# Side-chain replacements in a minibinder for a PAAR motif-containing protein

The target was a PAAR motif-containing protein: MAKVLISSSTVSCPAQGTVTPTGRPRLTVGGTPVVRLDGINGKTVSGCTTPTDPNTSSVQCQTVVSVGSAAGKLRVDGAGVALETSTGSTSGSQPTLSFTAGQSKLTAV

The starting minibinder was: SNLPPFDIVEVMRLMEQARKYKKAGDDKKFYATLDKIRDAVRKQGYDAKIEVKKNGFTVTPKRAGMTIEMIAN

Computed backbone of the complex, before any changes:
Amino acid sequence: MAKVLISSSTVSCPAQGTVTPTGRPRLTVGGTPVVRLDGINGKTVSGCTTPTDPNTSSVQCQTVVSVGSAAGKLRVDGAGVALETSTGSTSGSQPTLSFTAGQSKLTAV
Amino acid sequence: SNLPPFDIVEVMRLMEQARKYKKAGDDKKFYATLDKIRDAVRKQGYDAKIEVKKNGFTVTPKRAGMTIEMIAN
């Protein structure tokens, strides 16, 4: 069981970059739409503090390039919802996304 | 979408309650709670389809491929 991501959930890279998820308005938690992984994948990362510098091989996050591990048991329009236990990576040199749902009312597997 | 939003909070609370009654073998309270789930879904403008399975049940607010599954285990 993991908390379900909603459109107000925090999606961030290790260097303070954030992603604004697109929610699915069909299903809400207390009025806030749930999120599927396709609402995170391909999105712009804003505010990543990793500089792009060839001398250090560092690259600022710009986009989400992969996502995975949606819920199997809670689906909206044929696809599972995103969870705090989902995975994601950015285009940056510190690519691993972290997910914080910011709600505790809805969990799924 | 032209369909109204469906909020999960009250329905999930009731589904968790029904899961507990089913696991405890309290069939009277289980089916009474399924009736409450239908009412909660209908209050949001959807018809409700509920299927009881051997190890759980599903709730489908009618229209548009949304399925919410609760396992009784």

All structures and binding outcomes here were computed predictions, not measurements.

## A64I

The first candidate put isoleucine in place of binder loop residue A64, whose backbone hydrogen-bonded to target R26. The predicted verdict on A64I was reduced binding, so the starting design remained the parent. The candidate could not be placed reliably on the target, perhaps because a bulky, branched side chain restricted the loop.

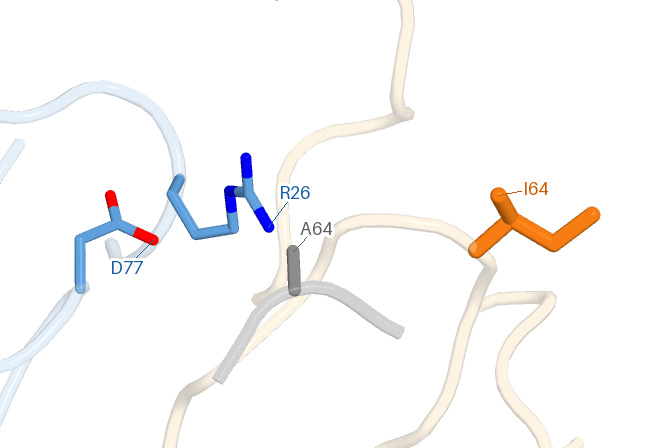
A64I laid onto the parent's pose near target R26 and D77, with the old side chain gray, the new one orange and target residues blue. Each close-up shows one of several predicted models, with close polar atoms joined by dashes; the discussion ignores those that don't recur across predictions.

## I8K

I8, in the binder's first helix, rested against target L27, V29 and L106 and shared a backbone hydrogen bond with T28. Put simply, lysine here was predicted to make the binder stick far less tightly. No dependable binding arrangement emerged, probably reflecting the cost of burying a charge among hydrophobic residues.

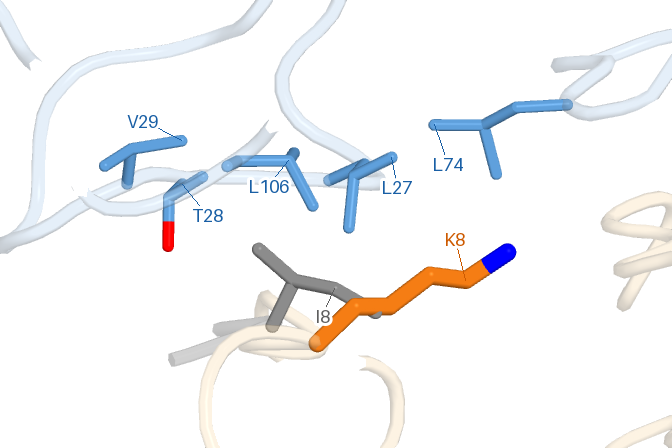
I8K with target L27, T28, V29, L74 and L106.

## D7G

Binder loop residue D7 lay against target T28, V29 and G30, hydrogen-bonding to T28 and the backbone of G30 and G31. Were the binder to take on D7G, the expected result would be a loss of binding. The modelled placement was uncertain, but glycine had no side chain with which to maintain those bonds.

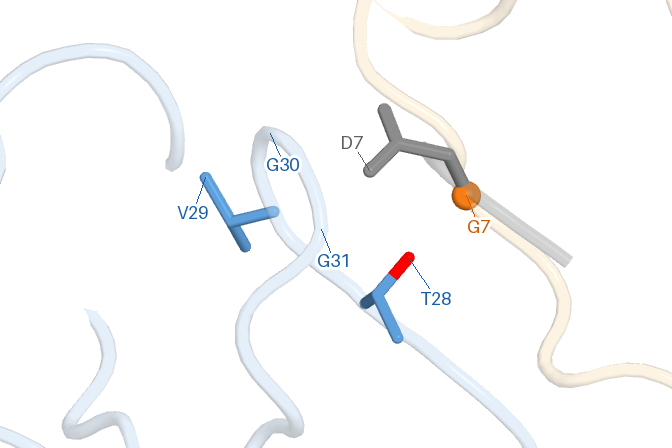
D7G laid onto the parent's pose beside target T28 through G31.

## D7T

This candidate put threonine where D7 met the target's T28–G31 loop. With D7T, the binder's predicted engagement was impaired. Its position on the target was unresolved. Threonine can form hydrogen bonds, but its short, neutral side chain was probably a poor substitute for a carboxylate.

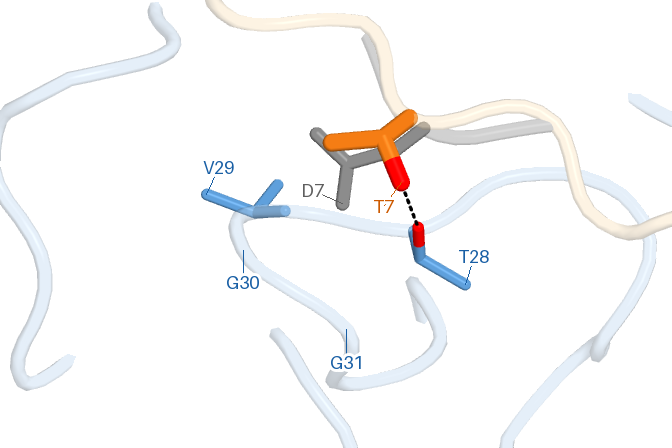
D7T with target T28 through G31.

## D7L

Leucine, similar in shape to aspartate, was next to replace D7 against the same target loop. The computed verdict on D7L was greatly reduced binding. No convincing complex formed in the model. A nonpolar side chain may have shielded the target's backbone from water while offering no hydrogen bonds in return.

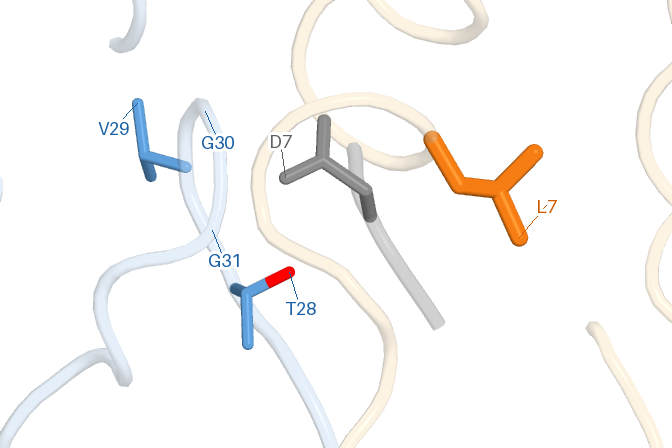
D7L laid onto the parent's pose near target T28 through G31.

## A64G

Glycine removed the methyl group of binder A64, the loop residue bonded through its backbone to target R26. In short, A64G made the modelled binder stick far more tightly, and this candidate became the parent.

G64 had no consistent target contact, but the backbone of binder T67 gained a hydrogen bond to target D77. Taken with the isoleucine result, this suggested that a small, flexible residue helped the neighboring strand settle against the target.

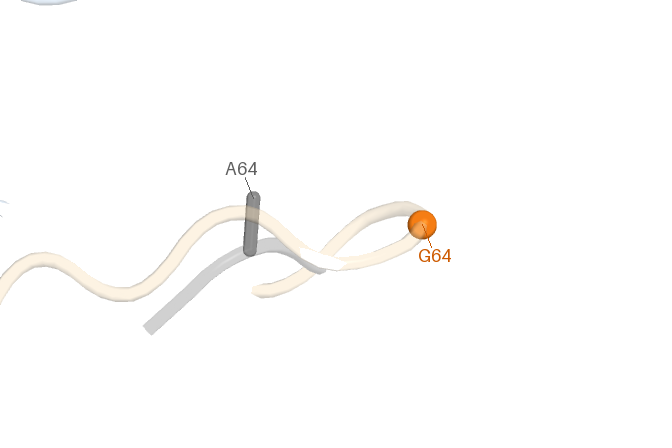
A64G, with the old binder laid onto the new pose.

## I8Y

In the new parent, I8 touched target L27, L74 and L106 and kept its backbone bond with T28. Had the binder adopted tyrosine here, the predicted result would have been a large loss of binding. The candidate found no reliable placement, suggesting that this hydrophobic patch could not accommodate a large ring with a polar tip.

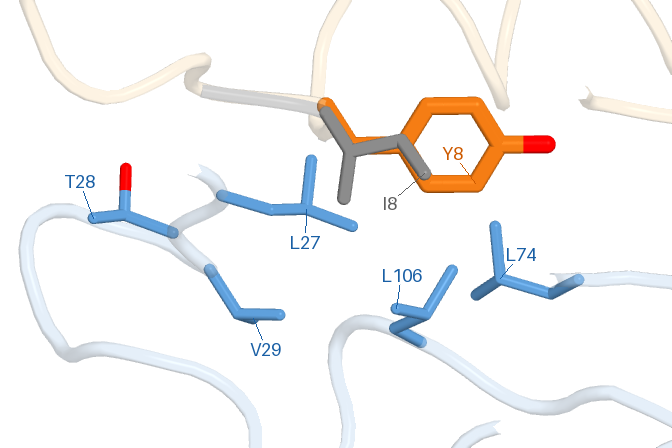
I8Y laid onto the parent's pose among target L27, T28, V29, L74 and L106.

## V9S

Serine replaced V9, which sat in the binder's first helix against target V29 and K105. With this replacement, engagement was expected to be severely impaired. S9 only grazed target V29, G30 and K105, so the smaller, polar side chain probably gave up useful hydrophobic contact.

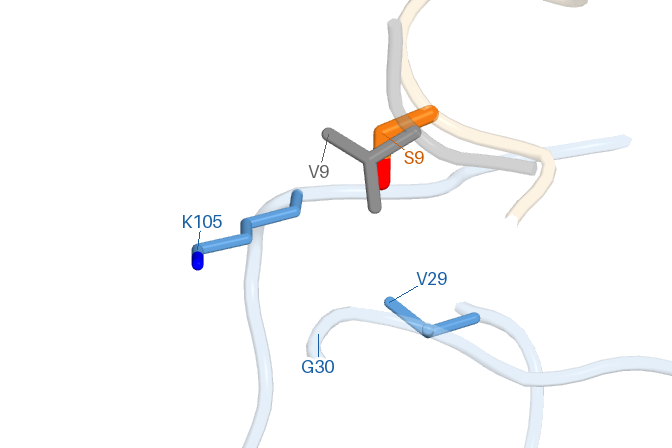
V9S with target V29, G30 and K105.

## E69K

E69, in the binder's third strand, lay against target R75 and paired with its backbone. The predicted verdict on reversing its charge with lysine was reduced binding. K69 kept the backbone hydrogen bond but lost the packing, plausibly because the positive side chains repelled each other.

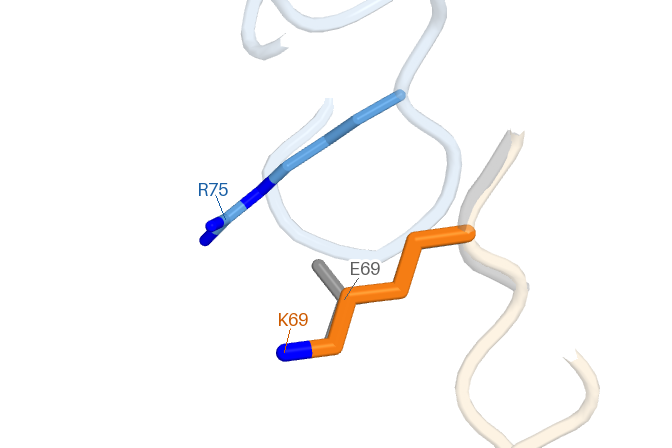
E69K with target R75.

## D7N

Asparagine swapped the carboxylate of binder D7 for an amide, at the spot that hydrogen-bonded to target T28, G30 and G31. Put simply, D7N was computed to make the binder hold on far less tightly. N7 made no lasting target contact. Since the shape hardly changed, the likely cause was losing a charged hydrogen-bond acceptor suited to backbone NH groups.

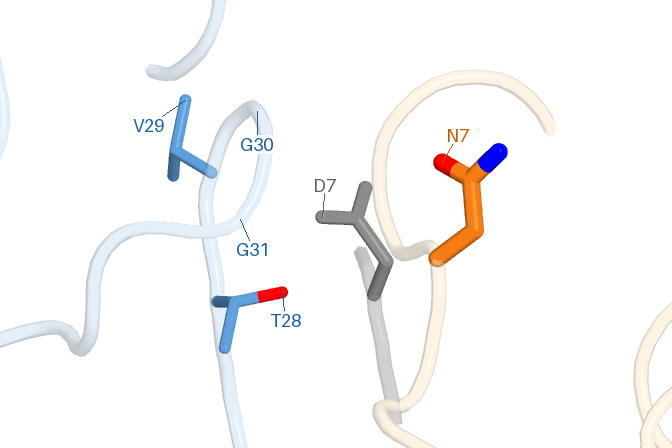
D7N with target T28 through G31.

## I68W

I68, in the binder's third strand, leaned on target L27. Were tryptophan to take its place, the expected result would be a large loss of binding. The model gave no trustworthy arrangement, possibly because the big indole ring kept the strand away from the target.

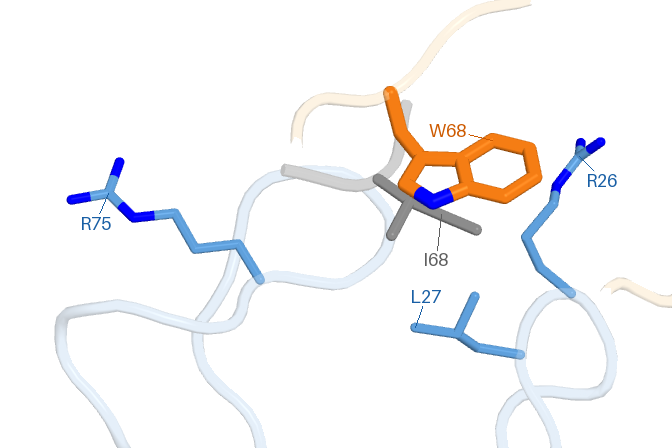
I68W with target R26, L27 and R75.

## A40L

Leucine replaced A40, a residue in the binder's second helix with no regular target contact. With A40L, modelled engagement was impaired. L40 also stayed off the interface, while binder S1 gained a hydrogen bond to target R26 and binder D7 lost its packing against target T28. The added bulk may have shifted the binder, though the contacts gave no clear explanation.

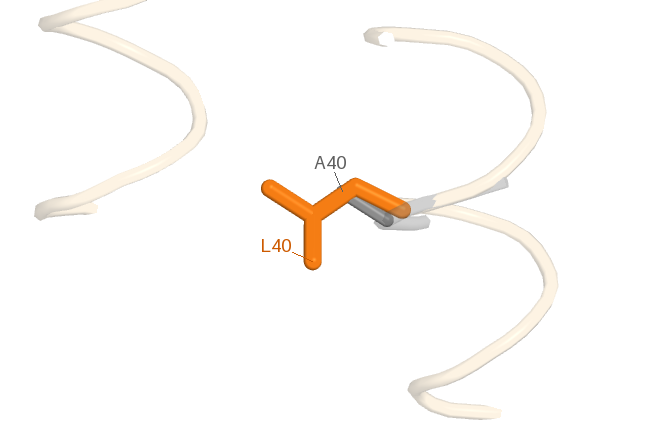
A close-up of A40L.

## M66Q

Binder loop residue M66 rested along target R26. The computed verdict on glutamine here was reduced binding. Q66 kept that contact and even added a hydrogen bond to R26, so the contacts did not explain the decline. Methionine's hydrophobic character may have been worth more than the new bond.

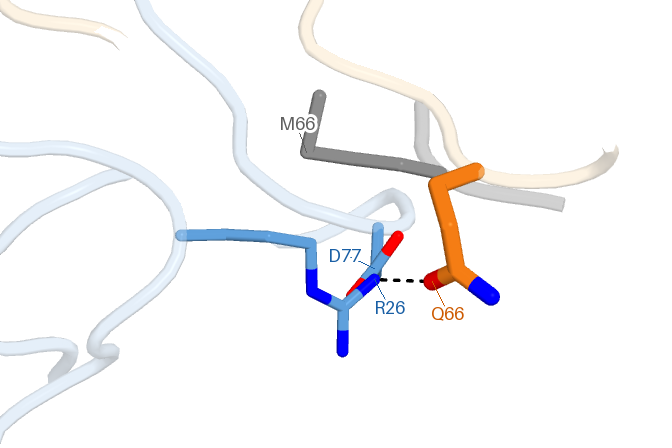
M66Q with target R26 and D77.

## D7E

Glutamate lengthened binder D7 by one carbon where it met the target's T28–G31 loop. Simply put, D7E was predicted to make the binder stick more tightly, and it joined A64G in the parent.

E7 retained the hydrogen bonds to target T28 and the G30 and G31 backbone, and nestled against V29 and G30, though no longer against T28. Binder S1 gained a hydrogen bond to target R26. Glutamate alone among the replacements here preserved the carboxylate, and its longer reach may have eased the fit.

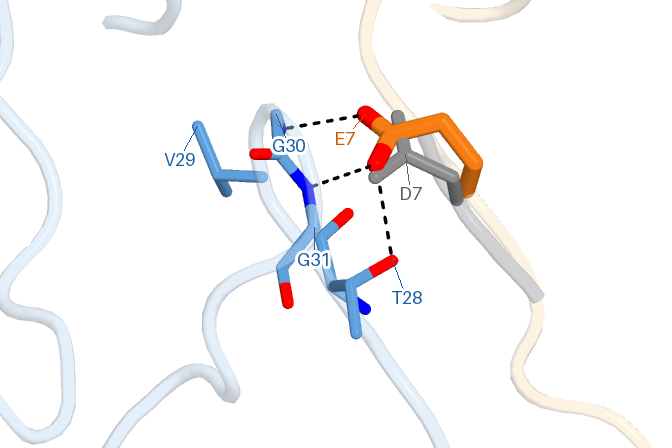
D7E with target T28 through G31.

## I71Y

I71, in the binder's third strand, touched target K73 and paired with its backbone. Had the binder taken on I71Y, the predicted result would have been a loss of binding. Y71 still touched K73, but the backbone bond disappeared, as did the bond from binder S1 to target R26. The larger ring may have pried the end of the strand away.

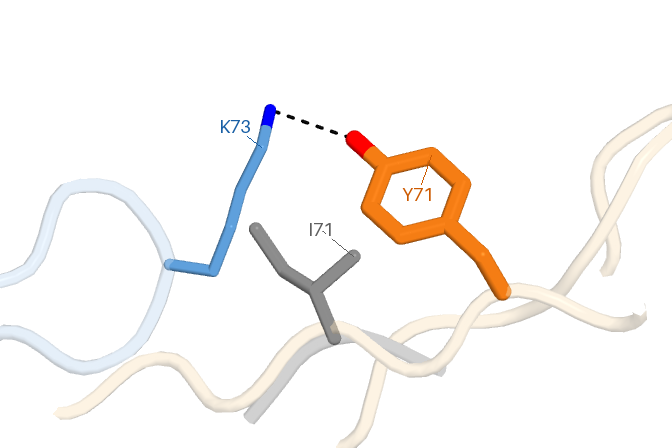
I71Y near target K73, with the old binder laid onto the new pose.

## V41A

Alanine replaced V41, which sat in the binder's second helix without any persistent target contact. With V41A, predicted engagement was greatly enhanced, and the replacement was carried into the parent.

A41 remained off the interface, but the backbones of binder L3 and P4 gained hydrogen bonds to target R26, and binder P5 settled against target T28. Meanwhile, binder S1 and N73 lost hydrogen bonds to target R26 and K73, respectively, and binder M70 left target L74. The benefit seemed indirect, perhaps because a smaller side chain let the binder's N-terminal loop reposition.

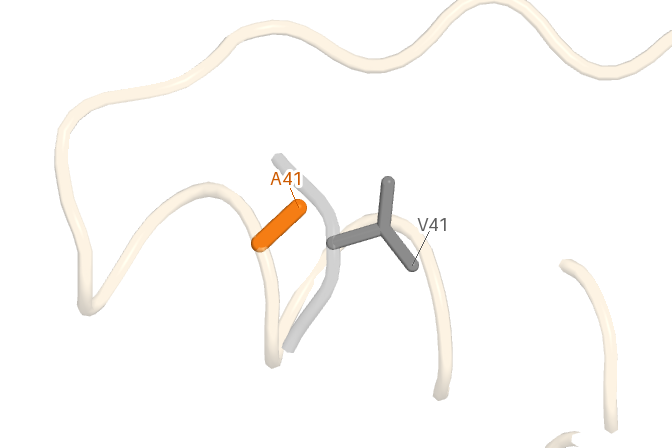
A close-up of V41A.

## K54P

Proline replaced K54, a binder loop residue with no sustained target contact. The predicted verdict on K54P was essentially unchanged binding, and the parent was kept. P54 did not engage the target either, so stiffening this loop apparently mattered little.

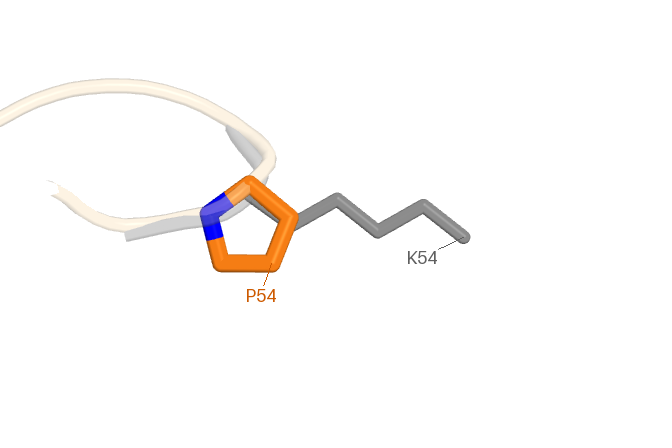
A close-up of K54P.

## What this target wants from a binder

The best design combined D7E, V41A and A64G, and was predicted to bind far better than the start, with a confidently modelled interface: SNLPPFEIVEVMRLMEQARKYKKAGDDKKFYATLDKIRDAARKQGYDAKIEVKKNGFTVTPKRGGMTIEMIAN

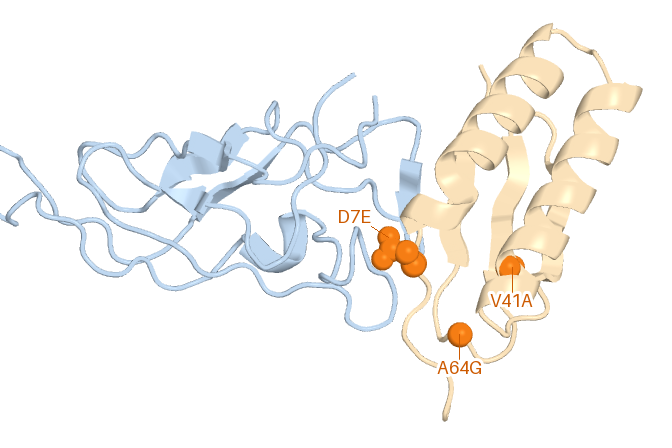
The final complex, with the target pale blue, the binder pale orange and side chains that differ from the start as orange spheres.

The predictions favored a carboxylate at binder position 7, preferably glutamate, to hydrogen-bond with the target's T28–G31 loop. Every neutral replacement tried there fared worse. Beside it, binder F6 paired with the target's backbone, while I8, V9 and M12 covered a largely hydrophobic surface formed by target L27, V29, L74, K105 and L106. Branched aliphatic side chains were preferred over lysine or tyrosine at position 8 and serine at position 9.

The rest of the modelled interface centered on the binder's third strand, where T67, E69 and I71 paired with the backbones of target D77, R75 and K73. Here the predictions favored isoleucine over large aromatics at positions 68 and 71, glutamate over lysine at 69, and methionine over glutamine at nearby 66.

Small residues also helped, probably indirectly, with glycine favored at binder position 64 and alanine at 40 and 41. Overall, the predictions argued against adding bulk at these sites, putting polar groups on the hydrophobic patch, or giving up the negative charge at position 7.